Biochemist: The target is a bacterial DUF4411 family protein: MKEEPIYVCDADALINLYQHFPNKFRALRDMVARNKVKIPEGVYRELRRKTDRLRRYVERWERDYQFVIRFKDRRLREELARIERKYGERIAVGKRAYNGFWSSRAGRRSADPQVVAVGKVRGGIVVSDDLAVRMVCMLEGVECIGWSEFARRIRLAEQLALFQNRKGG

The starting minibinder is: SKIEELKKEFDKLADDSEGFSEKEVLAFYFAGKFIIEEKGLEVLTVAEKLKKVARKLKKDPEADLSDELRKINQ

The predicted pose of the binder on its target:
Amino acid sequence: MKEEPIYVCDADALINLYQHFPNKFRALRDMVARNKVKIPEGVYRELRRKTDRLRRYVERWERDYQFVIRFKDRRLREELARIERKYGERIAVGKRAYNGFWSSRAGRRSADPQVVAVGKVRGGIVVSDDLAVRMVCMLEGVECIGWSEFARRIRLAEQLALFQNRKGG
Amino acid sequence: SKIEELKKEFDKLADDSEGFSEKEVLAFYFAGKFIIEEKGLEVLTVAEKLKKVARKLKKDPEADLSDELRKINQ
Repeated sequence: MKEEPIYVCDADALINLYQHFPNKFRALRDMVARNKVKIPEGVYRELRRKTDRLRRYVERWERDYQFVIRFKDRRLREELARIERKYGERIAVGKRAYNGFWSSRAGRRSADPQVVAVGKVRGGIVVSDDLAVRMVCMLEGVECIGWSEFARRIRLAEQLALFQNRKGG
Repeated sequence: SKIEELKKEFDKLADDSEGFSEKEVLAFYFAGKFIIEEKGLEVLTVAEKLKKVARKLKKDPEADLSDELRKINQ
């Protein structure tokens, strides 16, 4: 049985869409309502740190739809832990010490491993321009696209909906 | 060891004029590590192929690099 793929976005994907294509957020909401677009809880927390209209959208979508994925499921938690361990090693070589690539500059853990884990467990398409996320997705067999390609897919979905509503028009 | 050789190869990217960030260097190091551990390929072969992938992605973020990684992974 073929399952419909979902899109799993990192925070920057939604921020870039909001900043560059705010008029596409109605089409995006329609995809959220159809369970086609989701974010993990870590991404949700990041998007709530700034009080803006994007925060209001994601809070509404969390309330009204199944938009935010929380790590309550055992398989999701196990896969998250595996991904964090497999790619999170700190290394030192030559003149440099590297702090592990799930860490931010401030030393906080990013939500990026959550994005990869949901994509892997749910058979989803990850939306991220972060090179580290894209590489891990490729290594884990998870499809990954950038936010520009995602915007193109939102436009196509919007156009198809307009065509279907007009019936042959 | 192969892993120590790989660390040295990818550390050189941090000095590269292409402008790779430390996070980008880490991404390619981990990709190479897991390819070598799973497939036993030569360090320099993996490093050169992954460096080509890195340069493509910096120039064209929409490039489809799944094929390039599959070729490395054979």

Structural biologist: Every structure and outcome here is a computer prediction, with nothing measured in a lab.

Biochemist: What happens with D to N at binder position 11 and L to I at 65?

Structural biologist: D11, in helix 1, touches target V93, salt-bridges R96 and hydrogen-bonds Y98; L65, in helix 4, meets target M138. The pair is expected to hurt, so the start remains the incumbent. No reliable pose emerges; losing the charge may matter, but neither mutation is isolated.

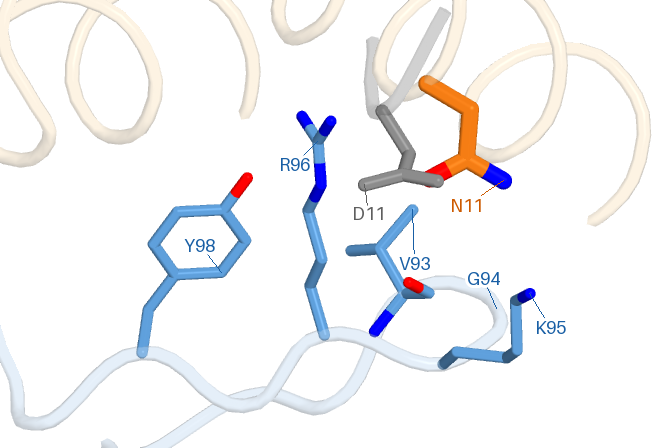
D to N at 11 near target V93, R96 and Y98, with the old side chain gray, the new orange and target residues blue. In every panel, a dashed line is a polar contact in that particular model; some don't hold up in repeat predictions, and the text doesn't count them.

Biochemist: And E to D at 22 with F to R at 28?

Structural biologist: In helix 2, E22 lies against target Y98, and F28 against target L131 and M135. This is expected to be a weaker binder. Its placement is uncertain, though charged arginine plausibly suits that hydrophobic patch poorly.

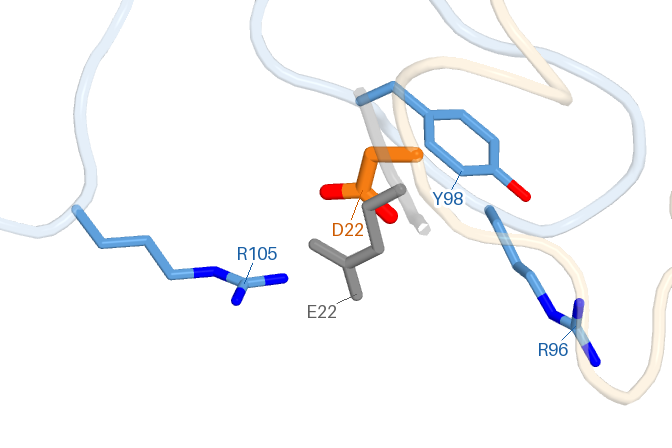
E to D at 22, near target R96, Y98 and R105.

Biochemist: What about E to Y at 22 alone?

Structural biologist: Replacing the glutamate beside target Y98 is expected to hurt. The ring may be too bulky, but there is no dependable structure to check.

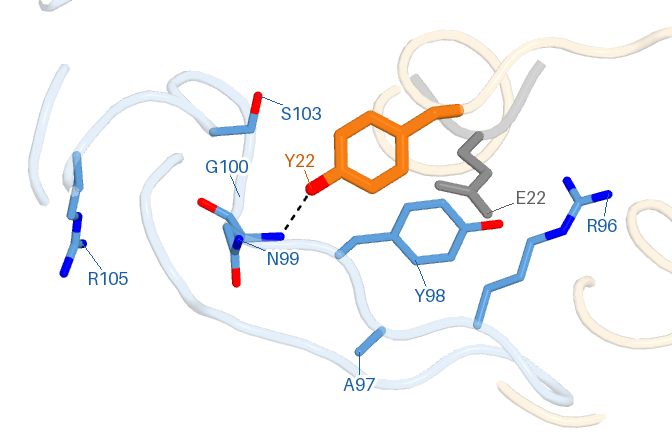
E to Y at 22, near target Y98, N99 and R105.

Biochemist: How about A to L at 31 with F to I at 34?

Structural biologist: Further along helix 2, A31 meets target L139, and F34 meets target K86 and Y87. The pair is expected to hurt badly. Reshaping both side chains might spoil the fit, though the complex is too uncertain to tell.

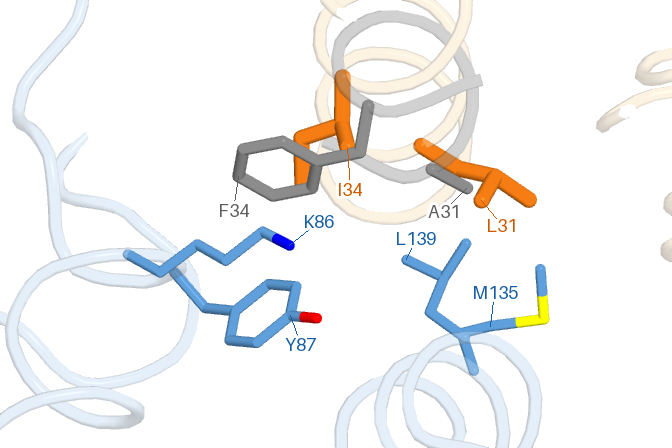
A to L at 31 and F to I at 34, near target K86, Y87 and L139.

Biochemist: What does S to L at 66 do?

Structural biologist: S66, in helix 4, has no consistent target contact. The mutation is expected to help greatly, giving a new incumbent. Leucine nestles against target L131, R134 and M135, probably covering greasy surface that serine cannot. The binder also shifts: its F30 reaches target I91 and its F34 target L139, while its D11 loses the salt bridge and the hydrogen bond to target Y98.

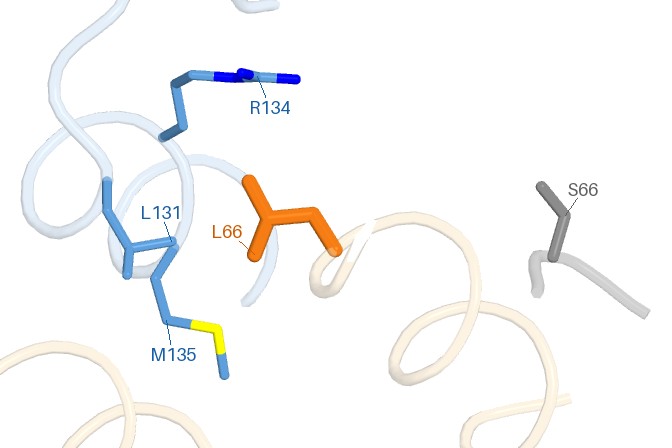
S to L at 66 near target L131, R134 and M135, with the old binder overlaid on the new pose.

Biochemist: From there, what about D to M at 11 and L to Q at 66?

Structural biologist: D11 now rests on target V93, and L66 on the patch just described. This is expected to be a much weaker binder, with no trustworthy pose. Polar glutamine probably forfeits leucine's packing, although the methionine may contribute.

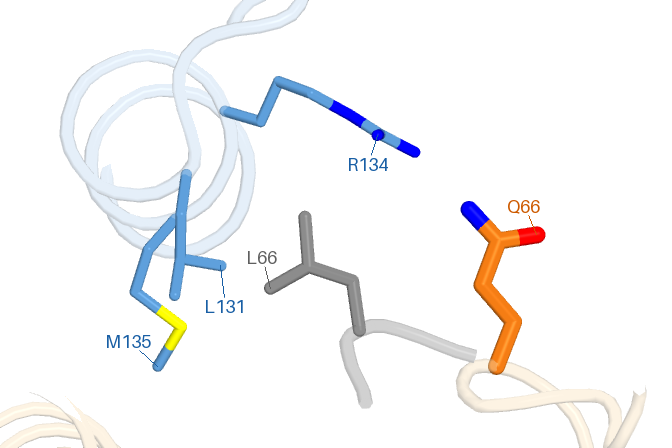
L to Q at 66 near target L131, R134 and M135, with the variant overlaid on the earlier pose.

Biochemist: And K to R at 23?

Structural biologist: K23, in helix 2, touches target F101 and A132 and salt-bridges D130. The swap is expected to make little difference and is not kept. Arginine retains the bridge and hydrogen-bonds the backbone of target F101, suggesting either positive residue serves.

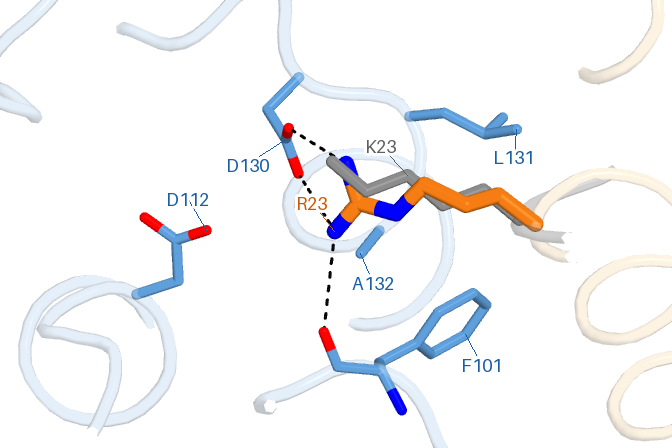
K to R at 23, near target F101, D130 and A132.

Biochemist: What about E to V at 24 with A to L at 31?

Structural biologist: In helix 2, E24 contacts target L131, while A31 now only grazes target M135. Binding is expected to stay about level, so the incumbent stands. Valine scarcely reaches L131 while leucine settles against M135, so a loss and a gain may cancel.

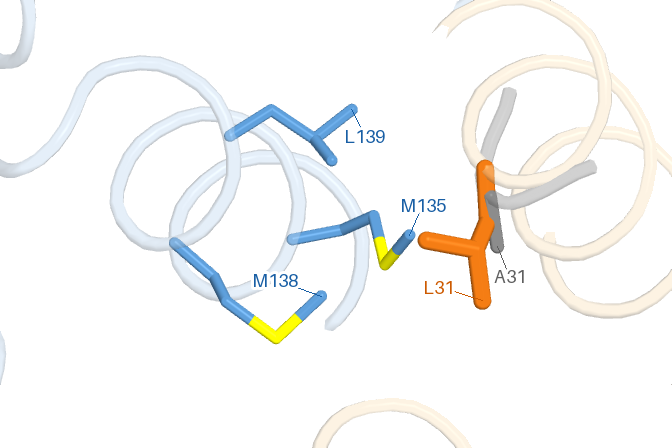
A to L at 31, near target M135, M138 and L139.

Biochemist: How does the trial of V to H at 25 and A to Y at 27 go?

Structural biologist: These helix 2 residues touch target Y98 and M135, respectively. The pair is expected to hurt severely. Histidine hydrogen-bonds Y98, and tyrosine contacts target F101, L131, A132 and M135, but binder K23 loses its salt bridge. The large ring may crowd a space suited to alanine, though histidine could share the blame.

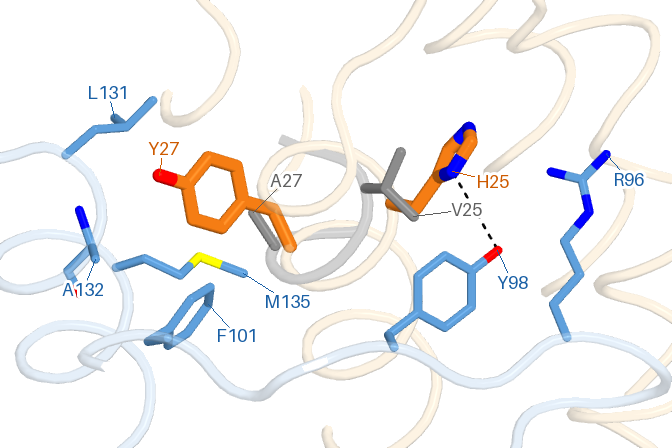
V to H at 25 and A to Y at 27, near target Y98, F101, A132 and M135.

Biochemist: And F to L at 34?

Structural biologist: F34 leans on target L139, and the leucine variant is expected to be a weaker binder. That contact survives, and binder F30 joins it, so the contacts don't explain the decline.

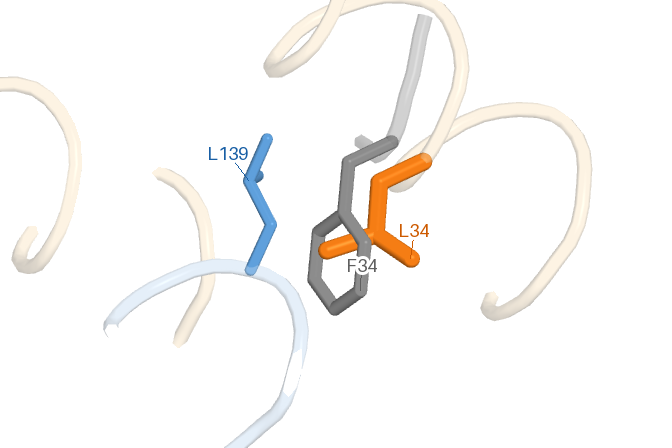
F to L at 34, beside target L139.

Biochemist: What about K to R at 33?

Structural biologist: K33, in helix 2, forms a salt bridge with target E89. The mutation is expected to be neutral and is not carried forward. Arginine makes the same bridge, so charge probably matters more than shape.

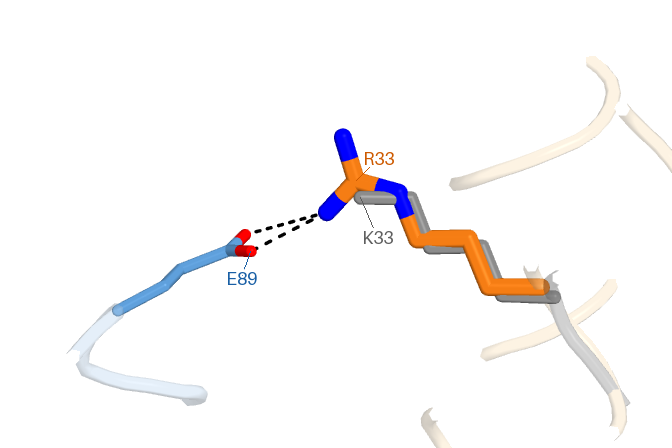
K to R at 33, beside target E89.

Biochemist: How about F to M at 10 with N to T at 73?

Structural biologist: F10, in helix 1, brushes target V93; N73, in helix 4, has no lasting contact. Together the mutations are expected to help, and both enter the incumbent. Methionine still only brushes V93, and threonine skims target M138 and L139. Binder K7 regains target I91 as binder F30 loses it. These small changes offer no clear explanation.

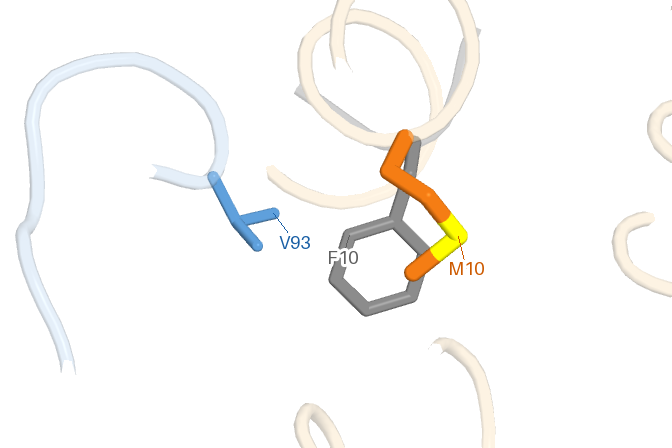
F to M at 10, beside target V93.

Biochemist: Then D to L at 11 with T to S at 73?

Structural biologist: D11 now sits against target G94, with T73 lightly touching target M138 and L139. This is expected to be a far weaker binder. Leucine meets target V93 and R96, serine makes no stable contact, and binder L65 and L66 lose packing around target L131. Loosening helix 4 may outweigh the gains elsewhere.

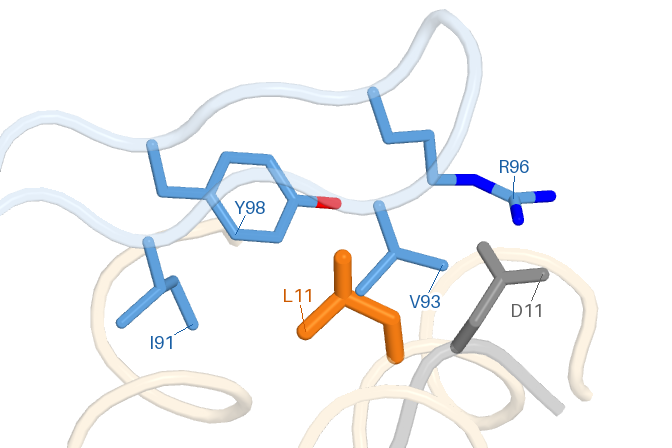
D to L at 11 near target V93 and R96, with the old binder overlaid on the new pose.

Biochemist: And D to H at 11 with L to I at 65?

Structural biologist: D11 contacts target G94, and L65 target L131. This is expected to be a stronger binder and becomes the incumbent. Histidine only grazes target V93 and G94, while isoleucine keeps L131. Binder D16 gains a salt bridge to target R96, and binder L66 trades target L131 for M138. The benefit may be indirect, and neither mutation can claim it alone.

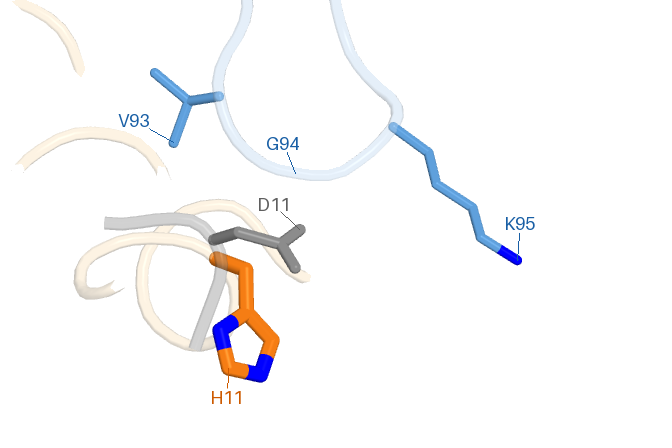
D to H at 11, near target V93, G94 and K95.

Biochemist: What about L to Q at 26 with L to F at 66?

Structural biologist: L26, in helix 2, sits among target I91, Y98, G100 and F101; L66 meets target R134, M135 and M138. The pair is expected to hurt greatly. No convincing pose results, but a polar amide in a hydrophobic pocket, an oversized ring at 66, or both could be responsible.

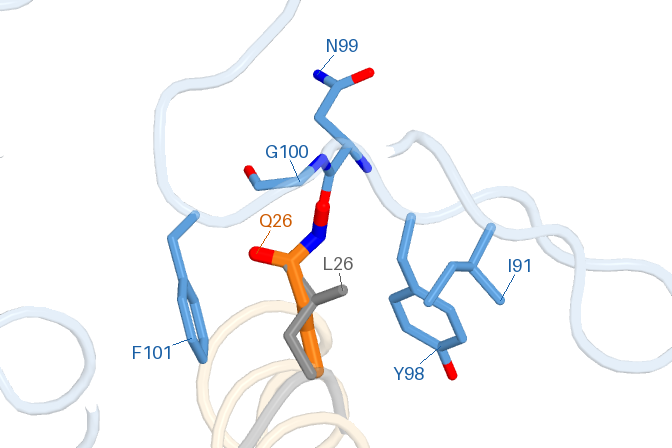
L to Q at 26, near target I91, Y98, G100 and F101.

Biochemist: And Y to G at 29 with R to L at 70?

Structural biologist: Y29, in helix 2, hydrogen-bonds target E89 and covers I91; R70, in helix 4, touches target M138. A much weaker binder is expected. Leucine keeps M138, but glycine hardly reaches I91, which binder K7 and L26 also lose. Removing the ring probably strips away packing, and glycine may destabilize the helix.

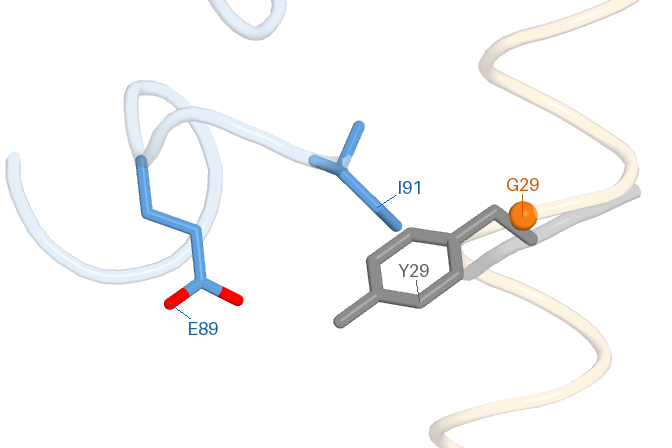
Y to G at 29, near target E89 and I91.

Biochemist: How about K to L at 7 with H to E at 11?

Structural biologist: In helix 1, K7 lies against target I91, and H11 skims target V93 and G94. The mutations are expected to hurt substantially. Leucine meets V93 and glutamate bridges to target R96, but binder D16 loses its own bridge, L26 its contact with target I91, and Y29 its hydrogen bond. The new pairing may displace a better network.

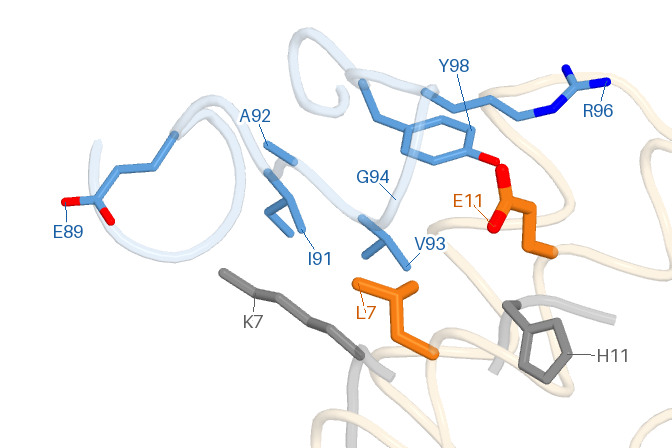
K to L at 7 and H to E at 11, near target E89, I91, V93 and R96.

Biochemist: Which design comes out best overall?

Structural biologist: The one combining F to M at 10, D to H at 11, L to I at 65, S to L at 66 and N to T at 73. It has a confidently modelled interface and is expected to be a much stronger binder than the start: SKIEELKKEMHKLADDSEGFSEKEVLAFYFAGKFIIEEKGLEVLTVAEKLKKVARKLKKDPEADILDELRKITQ

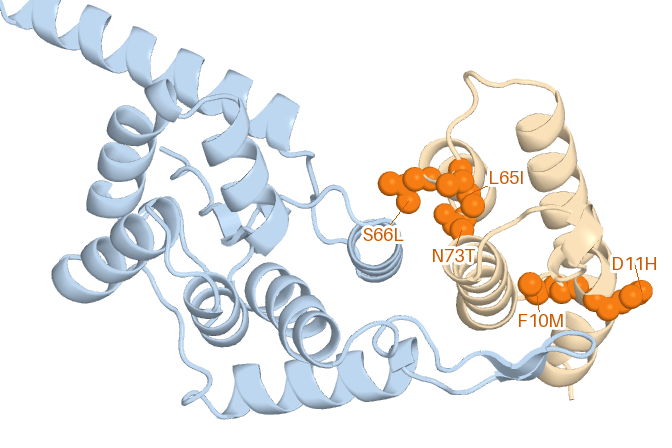
The final complex, with the target pale blue, the binder pale orange and side chains that differ from the start as orange spheres.

Biochemist: What does this target want from a binder?

Structural biologist: The predictions favor hydrophobic packing on two patches. Helix 4 covers the target helix around L131, M135 and M138, where leucine at binder position 66 is the clearest single gain, flanked by I65 and L69. Helix 2 sets L26, Y29 and F30 against the target surface formed by Y87, I91, Y98 and F101. Around these patches, lysine or arginine at binder positions 23 and 33 pairs with target D130 and E89, and binder D16 pairs with target R96.

They also favor glutamate over tyrosine at binder position 22, and phenylalanine over leucine at 34. Paired mutations argue more tentatively against polar residues at 26, 28 and 66, bulk at 27 and glycine at 29. Position 11 follows no simple rule, and added contacts tend to disappoint when they cost the binder its established salt bridges.